# A small binder for FliL, variant by variant

The target is the flagellar protein FliL from *Glaciecola* sp.

Target sequence: MELSMRLLFISLCTCLCLFHANPSLAEDEPAPVGYLSLDPEIVTNYVTGNSSRIGFLRIAIELMVSDLAMIPEAEHHLPLMRAVIIDVIGKKDEAQIKSLTGREALRLDILKELRMALKSELGEDVIKDLFFTKYLYNT

Starting binder: MTKDEIRILKKALDFQAQGGIFSFSLEPEGIKFRASLLREVIGGKDAPLFSEAAKRVAREYLKMLEKVAKAKSNEEKDRLEEEFLRKIRQ

Computed backbone of the complex, before any changes:
């Protein structure tokens, strides 16, 4: 009698359908990005176009980390990242600090240097993007 | 928008409404992405989470971004932001 084999086969197909119906909600989604705040804000000086005056720049930075799971690793290197950012800012003049295009160049230089520093420490690119959420200067 | 995107945009737009400066990428893809987020602030499903001051800044910012995308020189782009900053600081 082949009936018992057919019932087993039908039961197995039913179980496979149930497994197939189980949600695999994240199967095709990329790893979610994460955001790391560089707290506290960075405060530094710059020399104004009038060489007798000192300006200050206060910035708040958010980093977009390509994989949320990498946030603890990136966070471990916050002191390194702050030092890199301060070094890049220190190479800019007043015109670069105070203009849209100069600020974009600063943002890209910081992003480039941070990506290099973290790639050296972690063996992969972890920083996807960088935002200034505050950017305050005086004259 | 994600919870982080909402948090970041609230911080930045509220600061910018007080006359501060908020910056993103000026690459074409960066401008397009920023414009899409600003449209979500103005009229997307999360719009009720943003203040009227933040929405006003977002509308003026979107106008500036459209002009910057068409600008042919760095001097023109810089002038457009100076105009934007003067408008929101009034």
């Amino acid at each position: 009698m082949e009936l018992s084999m057919r019932l087993l086969f039908i039961s197995l197909c039913t179980c496979l359908c149930l497994f197939h119906a189980n949600p695999s909600l994240a199967e095709d989604e990329p790893a979610p990005v994460g955001y790391l705040s560089l707290d506290p804000e960075i405060v530094t000086n710059y020399v104004t176009g009038n060489s007798s005056r000192i300006g200050f720049l206060r910035i708040a930075i958010e980093l977009m980390v390509s994989d949320l799971a990498m946030i603890p690793e990136a966070e471990h290197h916050l002191p390194l990242m702050r030092a890199v950012i301060i070094d890049v800012i220190g190479k800019k003049d007043e015109a670069q600090i105070k203009s849209l295009t100069g600020r974009e160049a600063l943002r890209l230089d910081i992003l480039k240097e941070l990506r290099m520093a973290l790639k050296s420490e972690l063996g992969e690119d972890v920083i996807k993007d960088l935002f200034f959420t505050k950017y305050l200067y005086n004259t | 928008m994600t919870k982080d995107e909402i948090r970041i945009l609230k911080k930045a737009l509220d600061f910018q409404a007080q006359g501060g400066i908020f910056s993103f990428s000026l690459e074409p893809e960066g401008i397009k992405f920023r414009a899409s987020l600003l449209r979500e602030v103005i009229g997307g499903k999360d719009a009720p989470l943003f203040s009227e001051a933040a929405k006003r800044v977002a509308r003026e910012y979107l106008k500036m971004l459209e002009k910057v995308a068409k600008a042919k020189s760095n001097e023109e782009k810089d002038r457009l932001e100076e105009e934007f900053l003067r408008k929101i600081r009034q």

Every structure here is a computed model, and every gain or loss in binding is a computer's prediction, not a measurement.

1. The first variant carries K77I and E81D, both on the binder's helix 4. In the parent, which is the starting design, K77 lies against the target's T101, while E81 touches L100 and forms a salt bridge with R103. With K77I and E81D, the predicted hold of the binder on the target is about unchanged, so the parent stays. I77 touches L100 as well as T101, and D81 keeps both of E81's contacts. Aspartate is shorter than glutamate but has the same negative charge, which probably explains why the salt bridge survives.

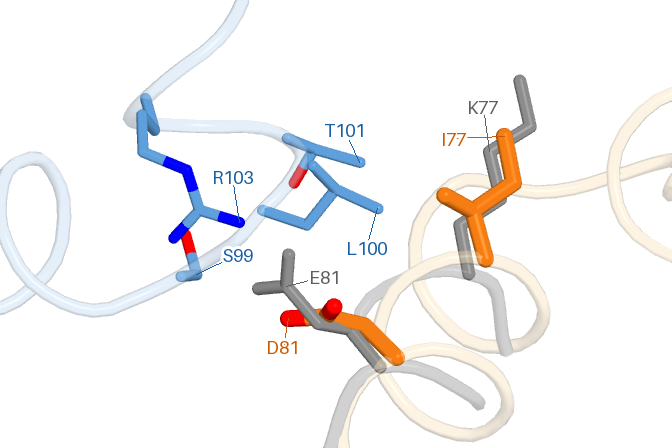
K77I and E81D beside the target's S99, L100, T101 and R103, with old side chains in gray, new ones in orange and target residues in blue. Dashes in these pictures mark polar contacts in a single prediction; only those that persist from model to model count as bonds in the text.

2. This variant combines I8K on helix 1 with S25E and E27Y in the loop that follows. I8 rests on the target's Y35 and E62, S25 hydrogen-bonds to R107, and E27 only grazes E104. On this prediction, I8K, S25E and E27Y together would make binding much weaker, and the parent is kept. The model cannot place this variant reliably, so its new contacts are unknown. Putting a charge where oily I8 met Y35 may be part of the cost, but the three mutations cannot be separated.

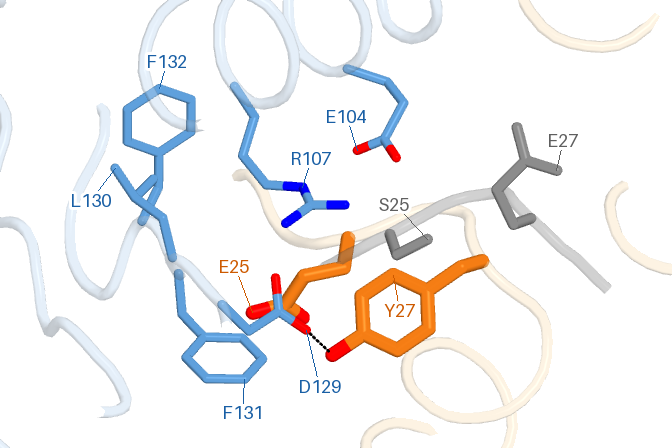
S25E and E27Y near the target's E104, R107, D129, L130, F131 and F132.

3. Here E5D and R7Y change helix 1, and S25Q changes the loop. E5 comes only marginally close to the target's Y35, R7 forms a salt bridge with E62, and S25 hydrogen-bonds to R107. Against the target, E5D, R7Y and S25Q make for a much worse binder by prediction, and the parent stands. No dependable pose shows where the new side chains go. Tyrosine lacks arginine's positive charge, so losing the partner for E62 is a plausible contributor.

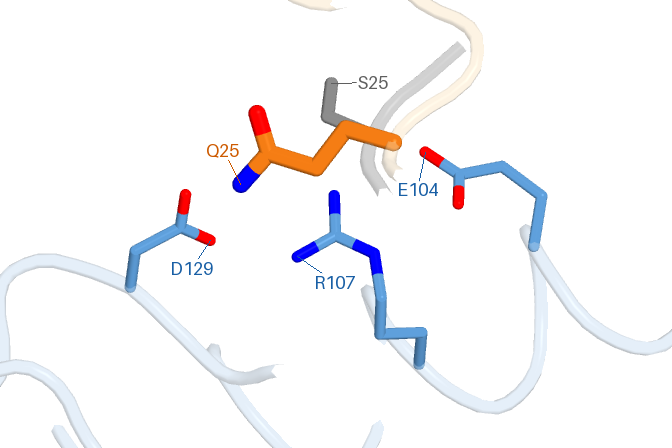
S25Q laid onto the parent's pose, near the target's E104, R107 and D129.

4. N74V, D78E and E81K all fall on helix 4. N74 touches the target's T101. D78 also touches T101, and its side chain hydrogen-bonds to that residue and to the backbone of L100 and T101. E81 touches L100 and pairs with R103. Looked at N74V, D78E and E81K today. Predicted call: strongly reduces binding. The parent remains, and the variant's pose is too uncertain to read. Lysine at 81 would bring a positive charge towards the already positive R103, a likely problem, though this variant cannot isolate it.

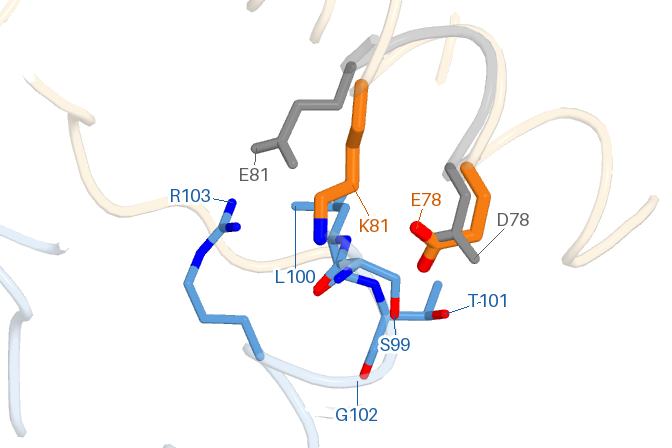
D78E and E81K laid onto the parent's pose, near the target's S99, L100, T101, G102 and R103.

5. Now E81K is tried alone, replacing the helix 4 glutamate that touches L100 and forms the salt bridge with R103. With E81K, the hold of the binder on the target is predicted to loosen, and the parent is retained. K81 still touches L100, but the salt bridge is gone, as are S23's hydrogen bond to R103 and L26's contact with L100. E5 gains a hydrogen bond to Y35, and F33 reaches M64. The likeliest reason for the loss is that lysine and R103 carry like charges.

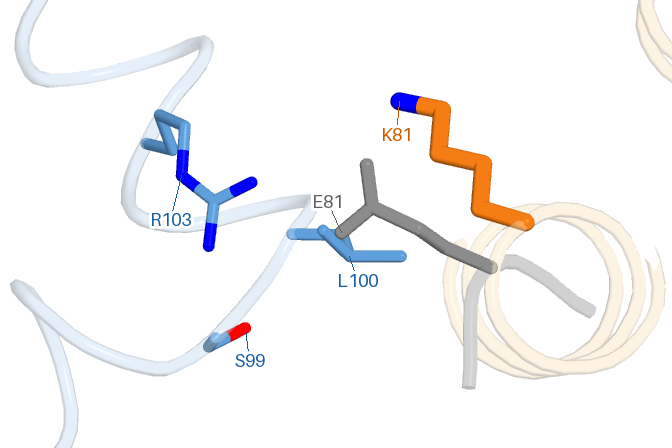
E81K near the target's S99, L100 and R103.

6. This variant joins R7F and F15Y on helix 1 with D78Q on helix 4. R7 pairs with the target's E62, F15 lies against K134, and D78 holds T101 and the backbone of L100 and T101 through hydrogen bonds. On this prediction, R7F, F15Y and D78Q would make binding much weaker, so none is carried forward. The new contacts cannot be trusted. Both R7F and D78Q remove a charge from a side chain that binds the target directly, which may matter, but the shares are unknown.

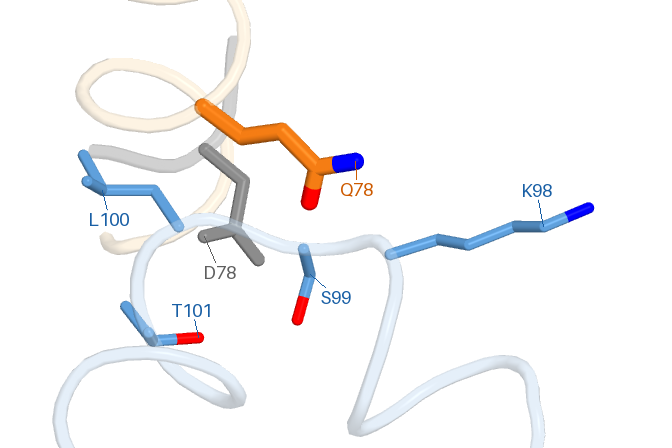
D78Q near the target's K98, S99, L100 and T101.

7. I21V sits in the loop after helix 1, and N74D on helix 4. I21 touches the target's R103, Y135 and Y137 and pairs backbone to backbone with Y135; N74 touches T101. Against the target, I21V and N74D make for a better binder by prediction, and both enter the new parent. V21 keeps the backbone pairing but gives up Y137, and D74 still touches T101. Elsewhere, K11 gains a salt bridge with E62 and F15 reaches Y135, while S23 loses its hydrogen bond to R103. The added salt bridge may help, but the gain cannot be assigned to either mutation.

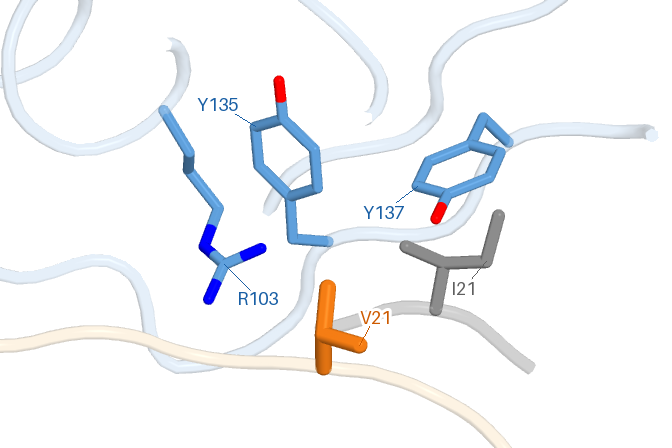
I21V near the target's R103, Y135 and Y137.

8. Three mutations fall in the same loop: G20A, V21L and L26F. G20 has no steady contact with the target. V21 touches R103 and Y135 and pairs with Y135 through its backbone. L26 touches L100, T101 and E104, and its backbone hydrogen-bonds to E104. Looked at G20A, V21L and L26F today. Predicted call: strongly reduces binding. The parent stays, and the variant has no reliable pose. All three new side chains are larger or bulkier than the old ones, so crowding is a reasonable guess.

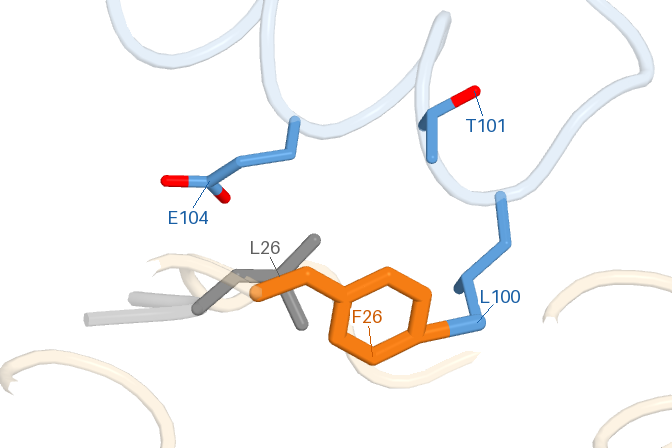
L26F near the target's L100, T101 and E104.

9. F33K is a single mutation on helix 2, at a residue with no steady contact with the target in the parent. With F33K, the hold of the binder on the target is predicted to tighten, and K33 joins the parent. K33 makes no steady contact either. Around it, G19 gains backbone pairing with Y135, and V21 gains backbone pairing with T133 and touches F132. F15 loses K134 and Y135, and V21 loses R103. These mixed shifts do not show why the lysine helps.

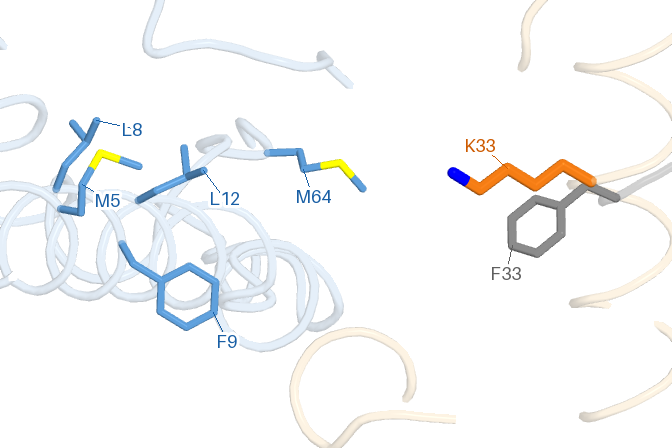
F33K near the target's M5, L8, F9, L12 and M64.

10. The next variant has K33F on helix 2, which restores the original residue, plus M64F on helix 3 and E81D on helix 4. K33 and M64 have no steady target contact; E81 touches L100 and pairs with R103. On this prediction, K33F, M64F and E81D together would make binding stronger, and all three are carried forward. F33 now touches F131, F64 just reaches L100, and D81 keeps E81's contacts. K11 gains a salt bridge with D39, and S23 regains its hydrogen bond to R103 but loses one to the backbone of F132. Contact between the aromatic F33 and F131 may contribute, though the credit stays shared.

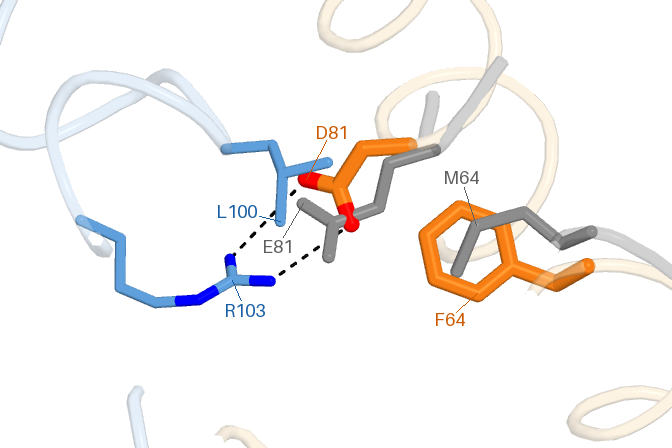
M64F and E81D near the target's L100 and R103.

11. P48E changes a loop residue that has no steady contact with the target. Against the target, P48E makes for a much worse binder by prediction, and the parent keeps P48. The variant cannot be placed with confidence, and P48 had no contact to lose, so the interface does not explain the result.

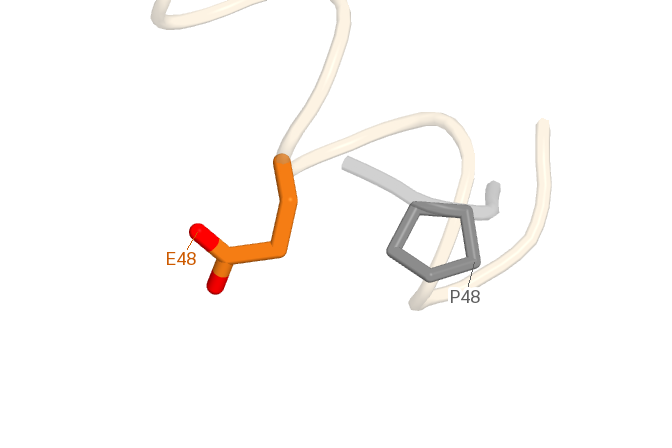
P48E laid onto the parent's pose, with no target residue close enough to be drawn.

12. Q18F lies on helix 1, with F24Q and L26V in the loop. Q18 only skims the target's K134 and L136. F24 touches R107, D129, L130 and F131, and L26 touches L100 and E104. Looked at Q18F, F24Q and L26V today. Predicted call: strongly reduces binding. The parent is unchanged. Q24 keeps only F131, V26 keeps only L100, and F18 is still marginal. K11's salt bridge with D39 and G19's backbone pairing with Y135 also disappear. Replacing a large aromatic ring with polar glutamine probably costs contact at 24, but the mutations came together.

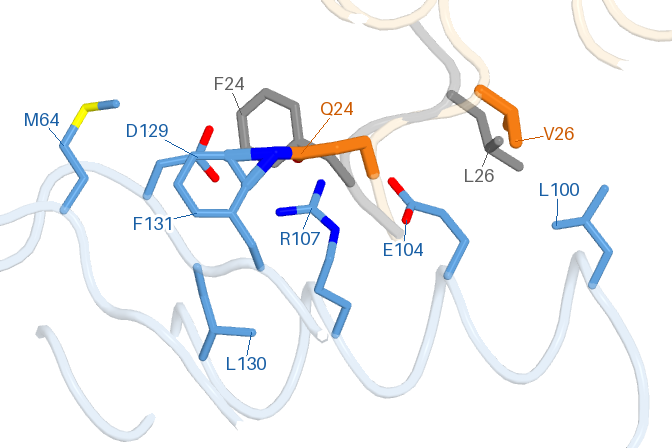
F24Q and L26V near the target's M64, L100, E104, R107, D129, L130 and F131.

13. E5K and R7W are on helix 1, and D81T is on helix 4. E5 is only loosely near the target's Y35. R7 hydrogen-bonds to S37 and forms a salt bridge with E62, while D81 touches L100 and pairs with R103. With E5K, R7W and D81T, the hold of the binder on the target is predicted to loosen greatly, and the parent stays. The pose is unreliable. Neither tryptophan nor threonine carries a charge, so the likely loss is of two salt bridges at once.

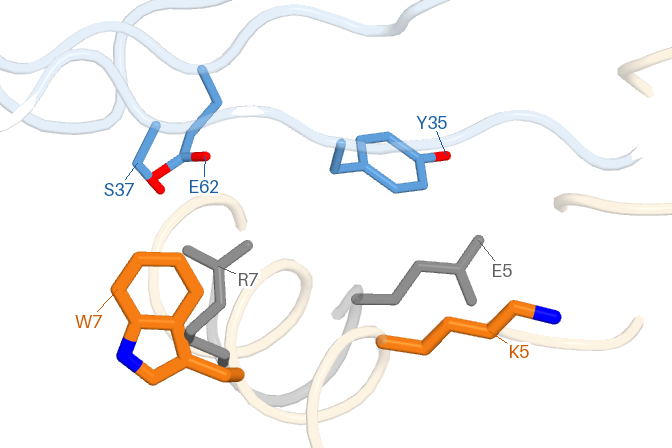
E5K and R7W near the target's Y35, S37 and E62.

14. Q16A stands alone on helix 1, at a residue with no steady target contact. On this prediction, Q16A would make binding much weaker, and Q16 is kept. A16 touches nothing on the target either. Nearby, K11 loses its salt bridge with D39, and V21 gives up F132 but gains R103. Backbone pairing with Y135 passes from G19 to V21. These exchanges do not clearly account for so large a drop.

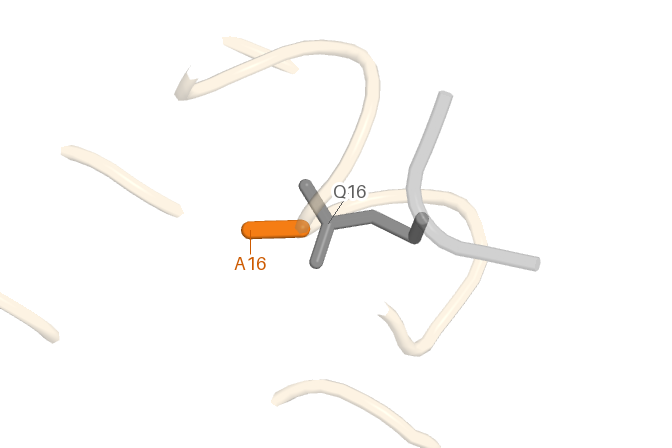
Q16A, with no target residue close enough to be drawn.

15. D81S tests helix 4 by itself, at the aspartate that touches L100 and pairs with R103. Against the target, D81S makes for a much worse binder by prediction, and D81 stays in the parent. S81 still touches L100, but the salt bridge is lost, along with R89's hydrogen bond to the backbone of Y135. Serine has no charge to offer R103, which is the probable reason.

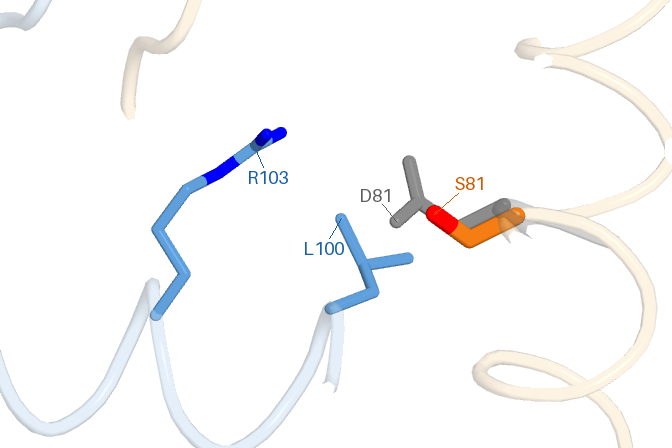
D81S near the target's L100 and R103.

16. Q16A returns, now with A35K and R39K on helix 2. None of the three original residues has a steady contact with the target. Looked at Q16A, A35K and R39K today. Predicted call: enhances binding. All three join the parent. The new residues make no steady contact either. E5 gains a hydrogen bond to Y35 and K11 touches K134, but K11 loses its salt bridges with D39 and E62. Q16A alone was predicted to be harmful, so its companions seem to matter; the contacts do not show how.

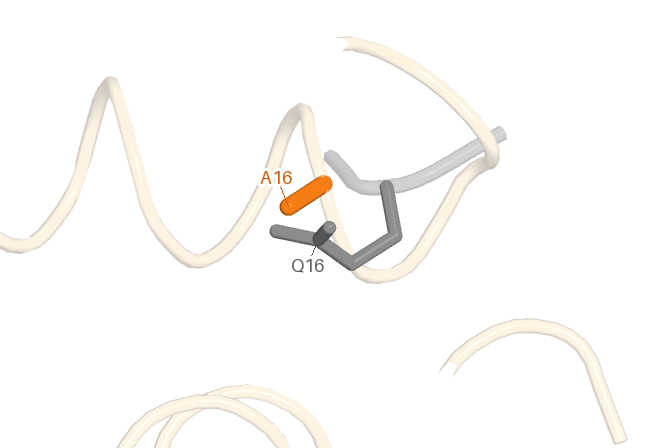
Q16A, with the old binder laid onto the new pose and no target residue close enough to be drawn.

17. I8Y changes helix 1, while L26N and E27D change the loop. I8 touches the target's Y35 and E62. L26 touches L100 and E104, with a backbone hydrogen bond to E104, and E27 touches L108. With I8Y, L26N and E27D, the predicted hold of the binder on the target loosens greatly, and the parent is kept. Y8 adds F131, but N26 only brushes E104 and R107, and D27 has no steady contact. S23 and S25 lose their hydrogen bonds to R103 and R107. Polar asparagine is a poor stand-in for oily leucine beside L100, a likely part of the loss.

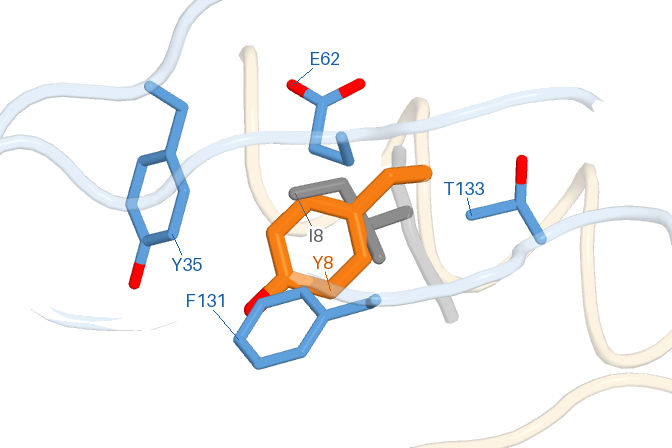
I8Y near the target's Y35, E62, F131 and T133.

The best design overall is the variant with Q16A, A35K and R39K, which also carries I21V, N74D, M64F and E81D. It is predicted to bind far better than the starting design.

Final binder: MTKDEIRILKKALDFAAQGGVFSFSLEPEGIKFRKSLLKEVIGGKDAPLFSEAAKRVAREYLKFLEKVAKAKSDEEKDRLDEEFLRKIRQ

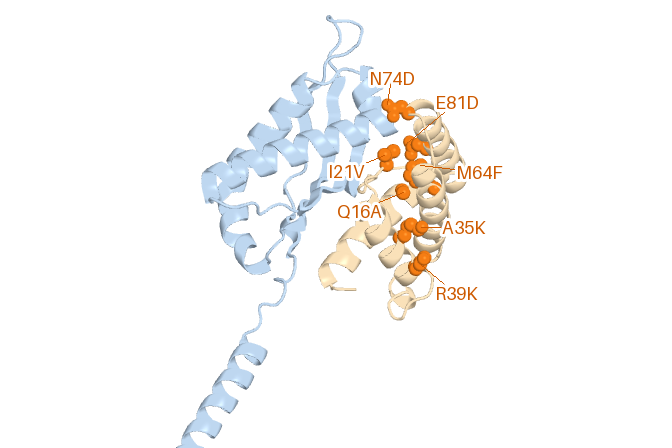
The whole final complex, with the target in pale blue, the binder in pale orange and side chains that differ from the start as orange spheres.

## What this target wants from a binder

The predictions most clearly favor a negative side chain at binder position 81, facing the target's R103. Aspartate and glutamate both keep the salt bridge; lysine and serine, each tested alone, are predicted to weaken binding. Nearby, D78 is worth keeping for its hydrogen bonds to T101 and the L100–T101 backbone, although its replacements were tested only in company.

On helix 1, the predictions favor a positive residue at 7 to meet E62. Tyrosine, phenylalanine and tryptophan there all appear in much weaker variants, but never alone. Oily I8 suits the spot beside Y35; lysine and tyrosine fared badly there, again in combinations.

In the loop from 21 to 27, valine at 21 keeps the backbone pairing with the target's strand. An aromatic residue at 24, a small serine at 25 facing R107 and leucine at 26 beside L100 look worth preserving. Phenylalanine, valine and asparagine at 26 all came in failing groups, so the evidence is suggestive, not isolated.

Finally, avoid treating residues without target contacts as free to change. P48E and Q16A alone are predicted to be costly, yet Q16A belongs to the best design alongside A35K and R39K. Position 33 gives a similar warning: lysine helped alone, and phenylalanine later returned in a better combination. Such positions are best judged in the context of the whole binder.